# Tuning a nanobody against an archaeal PPC domain-containing protein

The target, a PPC domain-containing protein from a Candidatus Diapherotrites archaeon: MEKQLVISFSDGEDVLAGIKEAVKQHDVDLARFRSADGCLKDFELISDDYKDLKGVPEEHFVDKVSGRVLKQKDENYSVDLHLTLLKKVASKTNPVSGELRKGLASGELTFILTLSSLKSMIH

The starting nanobody: DVQLVESGGGLVQPGGSLRLSCAASESIFSDHAMAWYRQGPGEQRELVAVIGVLGSTDYADSVKGRFTISRDNAKNMVYLLMSNLRPEDTAVYYCNRLFGGPWGQGTQVTVSS

The two are predicted to dock like this:
Amino acid sequence: MEKQLVISFSDGEDVLAGIKEAVKQHDVDLARFRSADGCLKDFELISDDYKDLKGVPEEHFVDKVSGRVLKQKDENYSVDLHLTLLKKVASKTNPVSGELRKGLASGELTFILTLSSLKSMIH
Amino acid sequence: DVQLVESGGGLVQPGGSLRLSCAASESIFSDHAMAWYRQGPGEQRELVAVIGVLGSTDYADSVKGRFTISRDNAKNMVYLLMSNLRPEDTAVYYCNRLFGGPWGQGTQVTVSS
């Protein structure tokens, strides 16, 4: 059965850096994003339509998350985080989806990841 | 303080269906991902289903294809439609924000012949 990892952020914390650190501290080789609740601000996104969104200051709800965190050589970690975001303070905006390049938590932001066993106990 | 009241549980035979409801006392519900959890006898509370602010959903592998989470923000309601119920689904079911605090009393679901 897969274990859950809950990663919580306070306002202004760096999301990608915090995810890397949290996964490293839990000594896992693979984690997959499942869910999130909260908002991002001051973010950069490679959108699904290949437009690079840089320096987006406005708070956005985080809705759908997918992707993974993989342990690399030399204790490095790669984070592949794909998001669907909706601007919080606007009544007629469309969601935007893409890969997060950087971003800060806006207020409380929490992610659930699942940890998959990479080891086979018996071959 | 926001109160969450679960209802719709009961005794059902294997293969049966139930629809759980979750009522929130305040409208802040619509700004958050909502979830159903369950706790079986002697077990830890586990996440069963999630619905995001825009209606995206995710399910535990054990219930995928059998359970459906939905929400009605206008009524401050979240639902869990449970189909093809099994004895291992027997638990107290709770709803909350995905990472919420105070828990309600929950609603008991018992699947037994």
């Amino acid at each position: 059965m897969e274990k859950q990892l809950v990663i919580s952020f306070s306002d202004g914390e760096d999301v990608l850096a915090g995810i890397k650190e949290a996964v490293k501290q839990h000594d896992v080789d693979l984690a997959r994003f499942r869910s999130a609740d909260g908002c991002l601000k001051d973010f950069e996104l490679i959108s699904d339509d290949y437009k690079d969104l840089k320096g987006v200051p406005e708070e956005h709800f985080v809705d759908k998350v997918s992707g993974r965190v993989l342990k690399q050589k030399d204790e490095n970690y790669s984070v592949d985080l794909h998001l669907t975001l909706l601007k919080k303070v606007a009544s007629k905006t469309n969601p935007v989806s893409g890969e997060l390049r950087k971003g800060l938590a806006s207020g409380e932001l929490t992610f659930i990841l699942t940890l998959s066993s990479l080891k086979s106990m018996i071959h | 303080d926001v109160q969450l009241v679960e209802s719709g549980g009961g005794l059902v035979q294997p293969g049966g269906s139930l629809r759980l409801s979750c009522a929130a006392s305040e409208s802040i519900f619509s700004d958050h991902a909502m979830a159903w959890y369950r706790q079986g006898p002697g077990e830890q509370r586990e996440l069963v289903a999630v619905i995001g602010v825009l209606g995206s959903t995710d399910y535990a592998d054990s219930v995928k294809g059998r359970f459906t989470i939905s929400r009605d923000n206008a009524k401050n309601m979240v639902y869990l439609l449970m189909s093809n119920l099994r004895p291992e689904d027997t638990a107290v079911y709770y709803c909350n924000r995905l990472f919420g605090g105070p828990w309600g009393q929950g609603t008991q679901v018992t699947v037994s012949s």

Numbering runs sequentially along each chain, without an antibody scheme. The site lies mostly on target strands, where acidic Asp37 and Asp63 sit among hydrophobic Phe61, Leu86 and Ile112 and basic Arg34 and Lys64. Every structure and effect described here rests on a computer prediction of the interface, not on measurement.

## 1. D31F/G52S/F99Q

The binder's Asp31 (CDR1) rests on target Phe61, its Gly52 (CDR2) grazes target Asp63, and its Phe99 (CDR3) meets target Val6, Thr110 and Ile112. What does replacing all three do?

Predicted binding is greatly improved, making this the current lead. Phe31 contacts target Phe61 and Lys88, Ser52 hydrogen-bonds to target Asp63, and Gln99 bonds to the side chain and backbone of target Asp37. Together these gains probably outweigh the losses, which include binder Arg97's salt bridge to that aspartate.

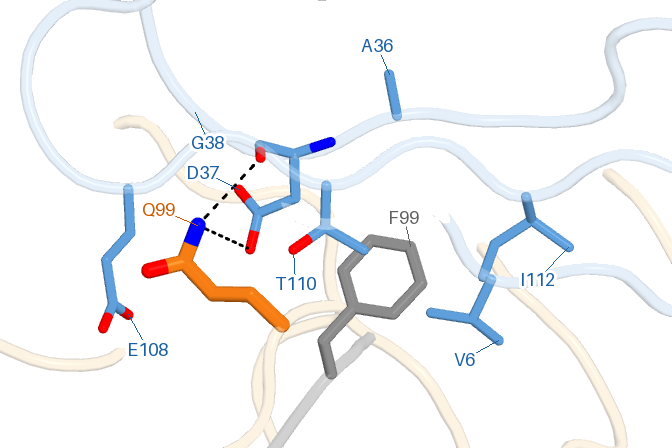
F99Q, with the old side chain gray, the new one orange, and target residues including Asp37 and Ile112 blue. Each close-up shows one of several predicted models, with close polar atoms joined by dashes; the description keeps to bonds found in a majority of the models.

## 2. S52E/Y59V/L98I

Binder Ser52 bonds to target Asp63, Tyr59 (CDR2) brushes target Arg34, and Leu98 (CDR3) lies against target Ser35, Ala36, Asp37 and Ile112. How do an acid and two branched side chains fare?

The modelled interaction gets much weaker, with no reliable placement. Glu52 may repel target Asp63, though its effect is not isolated.

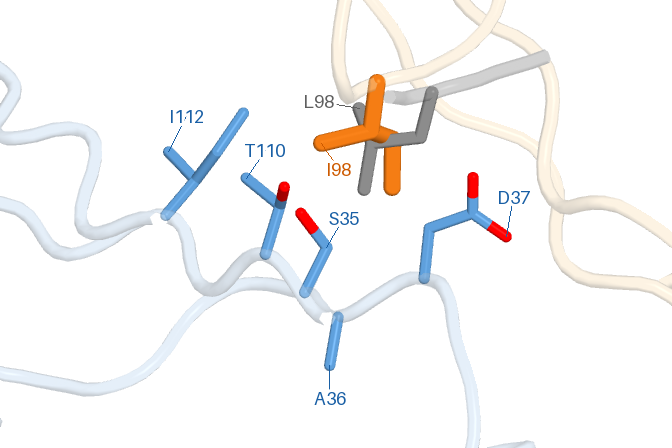
L98I beside target Ser35, Ala36, Asp37 and Ile112.

## 3. A33N/R97N/Q99R

Target Asp37 bonds to binder Gln99 and the backbone of binder Ala33 (CDR1), while Arg97 (CDR3) hardly reaches it. What if all three change?

The predicted effect is strongly negative. Asn33 adds bonds to the target backbone and Arg99 forms salt bridges with target Asp37 and Glu108, but CDR2 loses packing against target Lys64 and Arg34. Charge pairing may be a poor substitute for glutamine's hydrogen bonds.

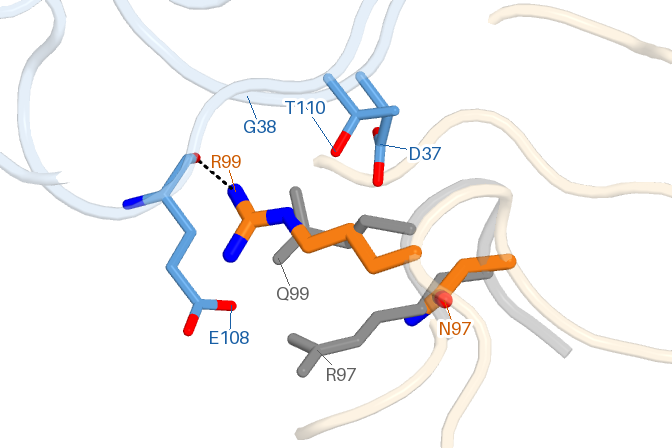
Q99R and R97N near target Asp37 and Glu108.

## 4. S56V

Ser56 in CDR2 leans on target Lys64. Does valine suit this spot?

Predicted binding is sharply reduced, and the complex becomes uncertain. Losing the hydroxyl or branching near the backbone may be responsible.

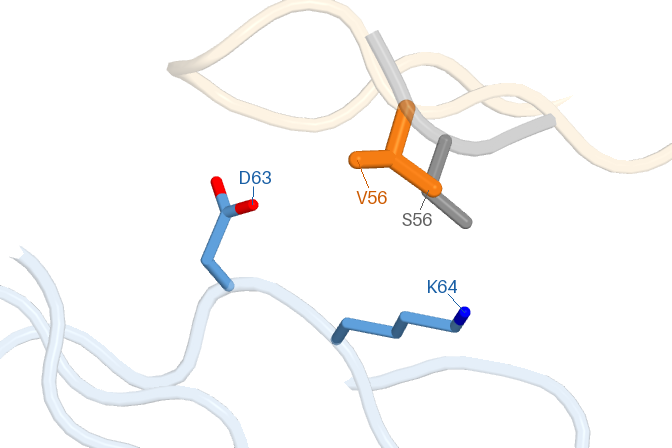
S56V beside target Asp63 and Lys64.

## 5. V53T/Y59N/L98F

Val53 in CDR2 contacts target Phe61 and bonds through its backbone to target Asp63. Binder Tyr59 skims target Arg34, and binder Leu98 covers the target patch around Ala36. What comes of two polar replacements and a ring?

This is a far poorer predicted binder, without a dependable pose. Threonine may weaken hydrophobic packing, or phenylalanine may crowd the patch.

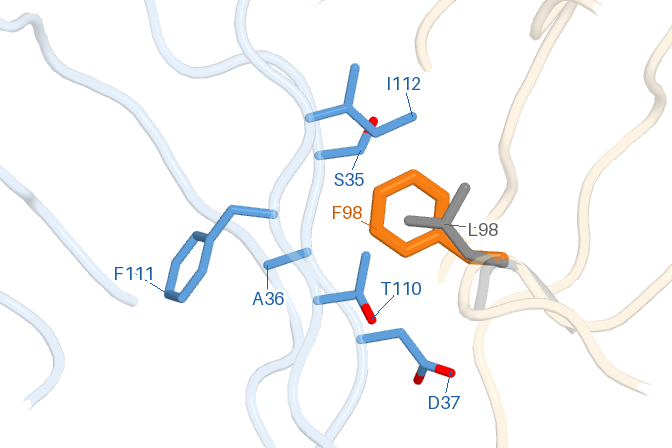
L98F beside target Ala36, Asp37 and Ile112.

## 6. V50L

Val50 in CDR2 sits against target Ser35. What does one more carbon do?

The modelled interaction weakens greatly, leaving no trustworthy arrangement. The space may be too tight for leucine.

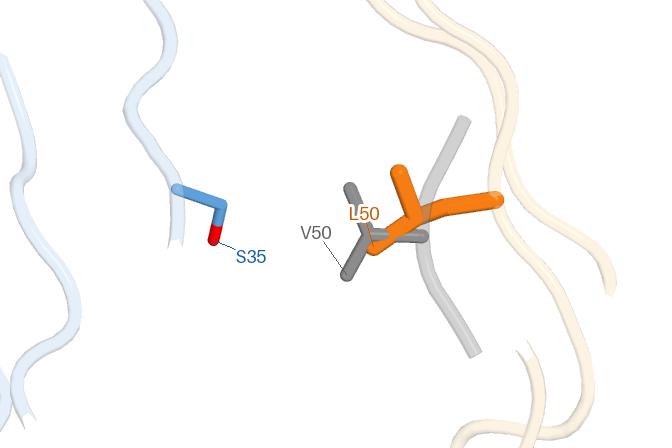
V50L next to target Ser35.

## 7. V50A/S56F

Binder Val50 and Ser56 touch target Ser35 and Lys64, respectively. What if the first shrinks and the second grows?

Predicted binding is much reduced. Phe56 still meets target Lys64, but Ala50 scarcely reaches target Ser35, and binder Gln99 loses a backbone bond to target Asp37. Alanine may leave a gap, although either change could be at fault.

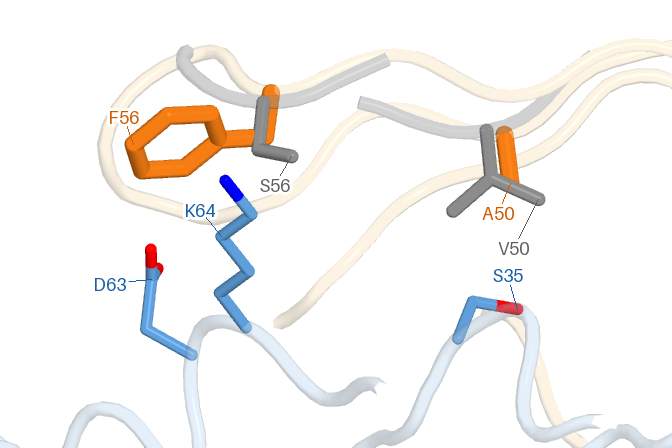
S56F and V50A with target Ser35, Asp63 and Lys64.

## 8. F31A

Binder Phe31 lies against target Phe61 and Lys88. What happens without its ring?

The predicted effect is large and negative, and the binder's position becomes unclear. The ring probably supplies packing that a methyl group cannot.

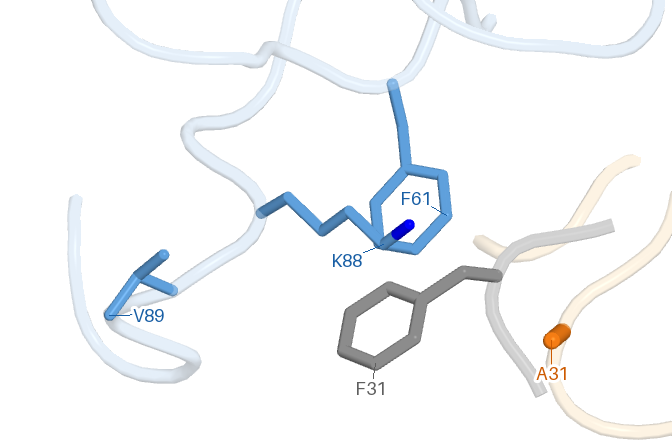
F31A near target Phe61 and Lys88.

## 9. A33H/S52N/L54N

Binder Ala33 and Ser52 bond to target Asp37 and Asp63, respectively. Leu54 (CDR2) touches target Pro95 and makes a backbone bond to target Asp63. How do these polar replacements fare?

The variant is a much poorer predicted binder, with no convincing complex. Larger side chains at binder positions 33 and 52 might crowd the aspartates.

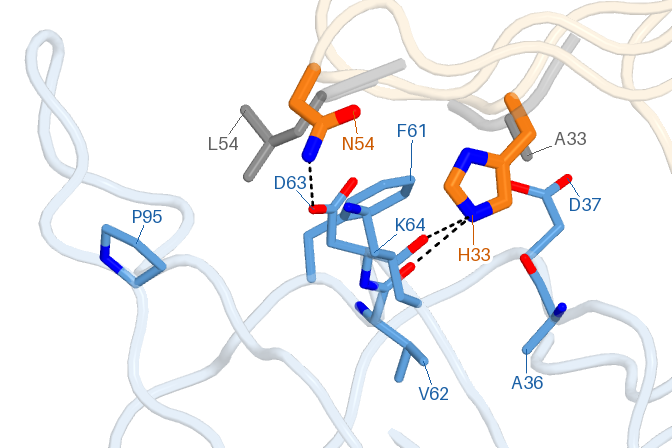
A33H and L54N with target Asp37, Asp63 and Pro95.

## 10. H32Y/L98F

His32 in CDR1 hydrogen-bonds to target Asp37, which binder Leu98 also contacts. What do larger aromatic side chains do here?

Predicted binding falls steeply. The nanobody adopts another pose, with Tyr32 on target Gln72 and Lys73, and Phe98 on target Arg68, Leu70, Ser78 and Asp80. The original site may not accommodate this pair.

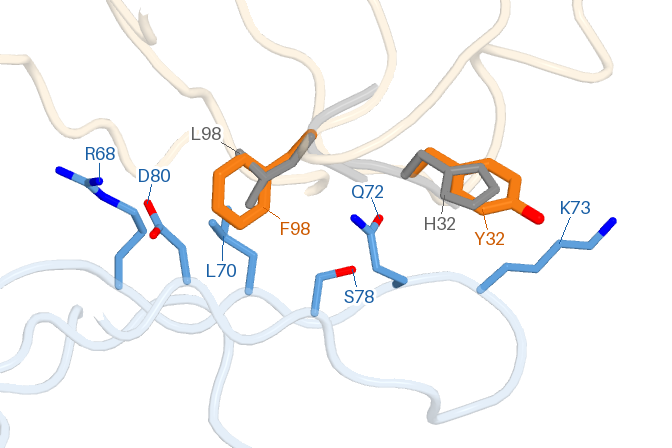
L98F and H32Y near target Arg68, Leu70, Gln72 and Lys73, with the old binder laid onto the new pose.

## 11. H32F/D58E/R97K

Binder His32 bonds to target Asp37, binder Arg97 grazes it, and Asp58 (CDR2) forms a salt bridge with target Arg34. Is it enough to preserve a ring and both charges?

The modelled interaction gets far weaker, and no pose is credible. Phenylalanine cannot make histidine's hydrogen bond, which is one possible cause.

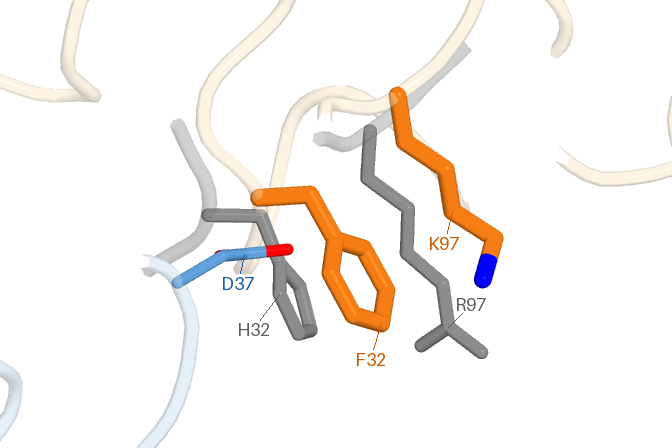
H32F and R97K around target Asp37.

## 12. L54R/D58F

Binder Leu54 touches target Asp63 and Pro95, while binder Asp58 pairs with target Arg34. What if one position gains a charge and the other loses one?

Predicted binding is improved, and this becomes the current lead. Arg54 keeps the old contacts, adds a salt bridge to target Asp63 and reaches target Leu86. Phe58 gives up a salt bridge but lies against target Arg34 and Thr114. The new charge pair, the broader packing or both may help.

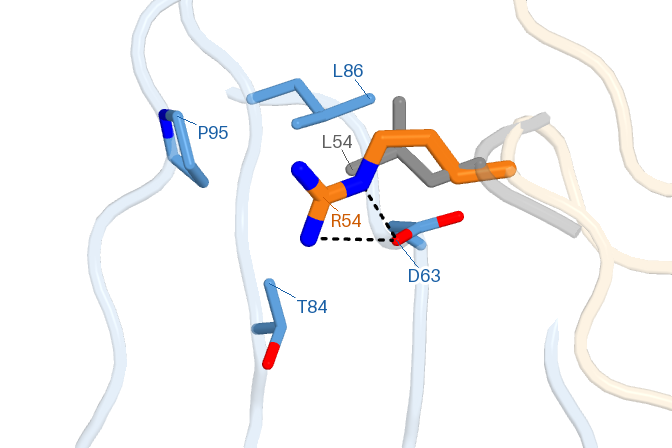
L54R among target Asp63, Leu86 and Pro95.

## 13. V53I

Binder Val53 now rests on target Leu86, its backbone still bonded to target Asp63. What does lengthening it do?

The result is a better predicted binder and takes over as the current lead. Ile53 has the same partners, so the contacts do not explain the gain, though it may fill the space more snugly.

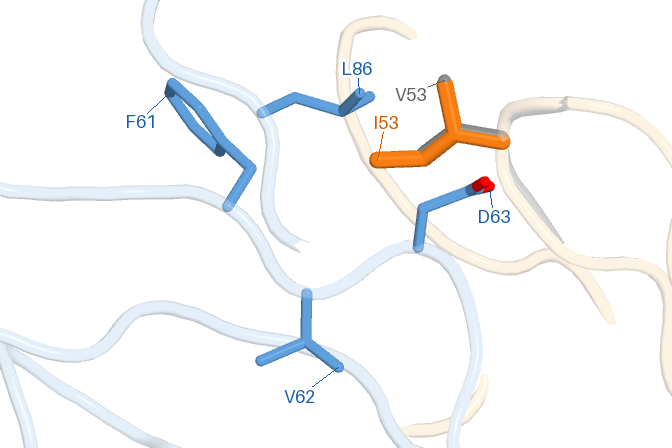
V53I near target Asp63 and Leu86.

## 14. R97M

Binder Arg97 makes only glancing contact with target Asp37. Can uncharged methionine stand in?

The predicted effect is strongly negative, with no reliable pose. So little contact does not explain this. Arginine may shape CDR3 or attract the aspartate from a distance.

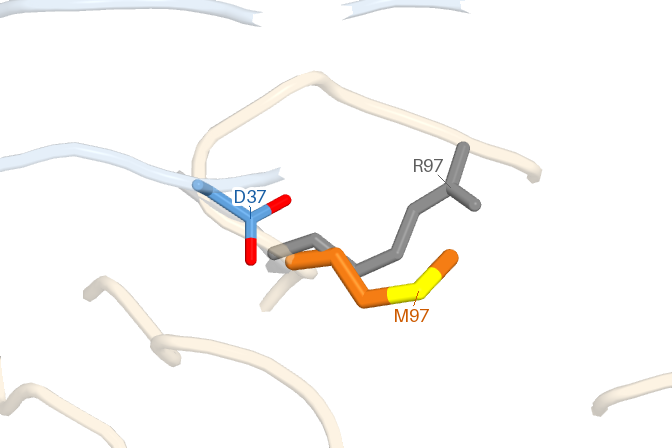
R97M near target Asp37.

## 15. F58S

Binder Phe58 spans target Arg34 and Thr114. How does a small polar residue compare?

Predicted binding is greatly reduced, and the placement is uncertain. Serine probably offers neither phenylalanine's packing nor the earlier aspartate's charge pairing.

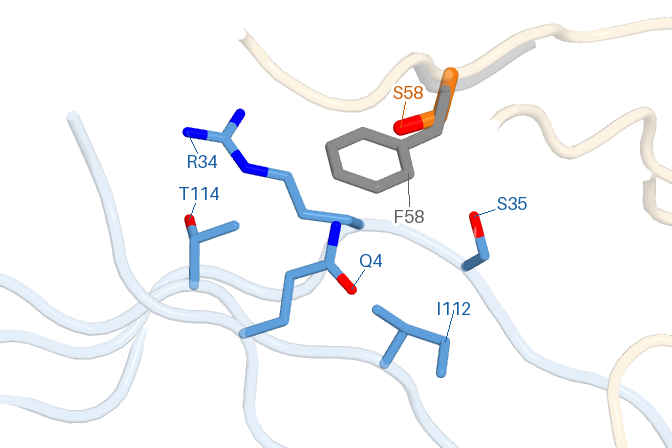
F58S near target Arg34 and Thr114, with the variant laid onto the earlier design's pose.

## 16. R54N

Binder Arg54 pairs with target Asp63 and lies along target Leu86 and Pro95. What does asparagine make of this position?

The modelled interaction gets much weaker. Asn54 hydrogen-bonds to target Asp63 but loses the salt bridge and both hydrophobic partners, suggesting that reach, charge or both matter.

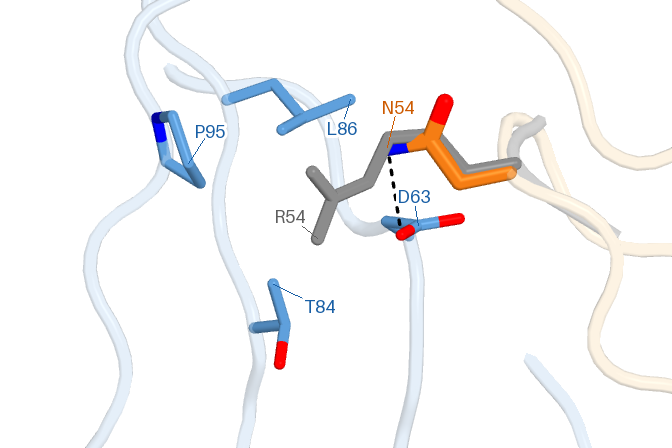
R54N among target Asp63, Leu86 and Pro95.

## What this target wants

The best design comes from step 13. It carries D31F/G52S/V53I/L54R/D58F/F99Q and is a far better predicted binder than the start.

Its sequence: DVQLVESGGGLVQPGGSLRLSCAASESIFSFHAMAWYRQGPGEQRELVAVISIRGSTFYADSVKGRFTISRDNAKNMVYLLMSNLRPEDTAVYYCNRLQGGPWGQGTQVTVSS

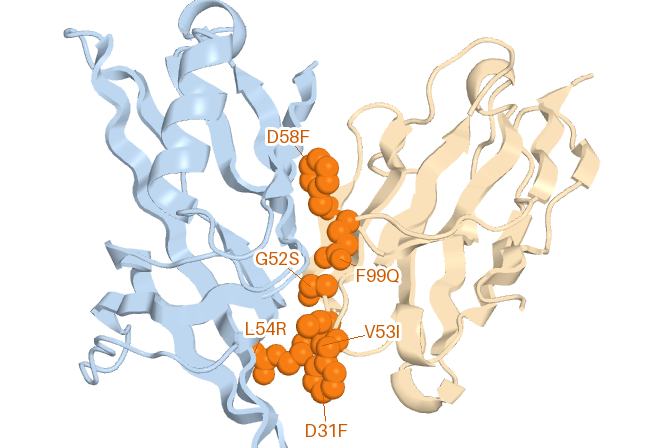
The final complex, with the target pale blue, the binder pale orange and side chains that differ from the start as orange spheres.

The predictions favor a binder that surrounds both target aspartates with polar partners. Target Asp37 takes hydrogen bonds from the binder's His32, Gln99 and Ala33 backbone. Target Asp63 takes them from the binder's Ser52 and the backbone at 53 and 54, plus a salt bridge from Arg54.

Around these, the predictions favor fitted packing from the binder: phenylalanine at 31 and 58, isoleucine at 53, valine at 50 and leucine at 98. They also favor keeping its Ser56 and Arg97.

They disfavor shortening binder residues 31, 54 or 58 and enlarging 50. Bulkier replacements for binder His32, Ala33, Ser52 or Leu98 also look risky, although those appear only alongside other changes.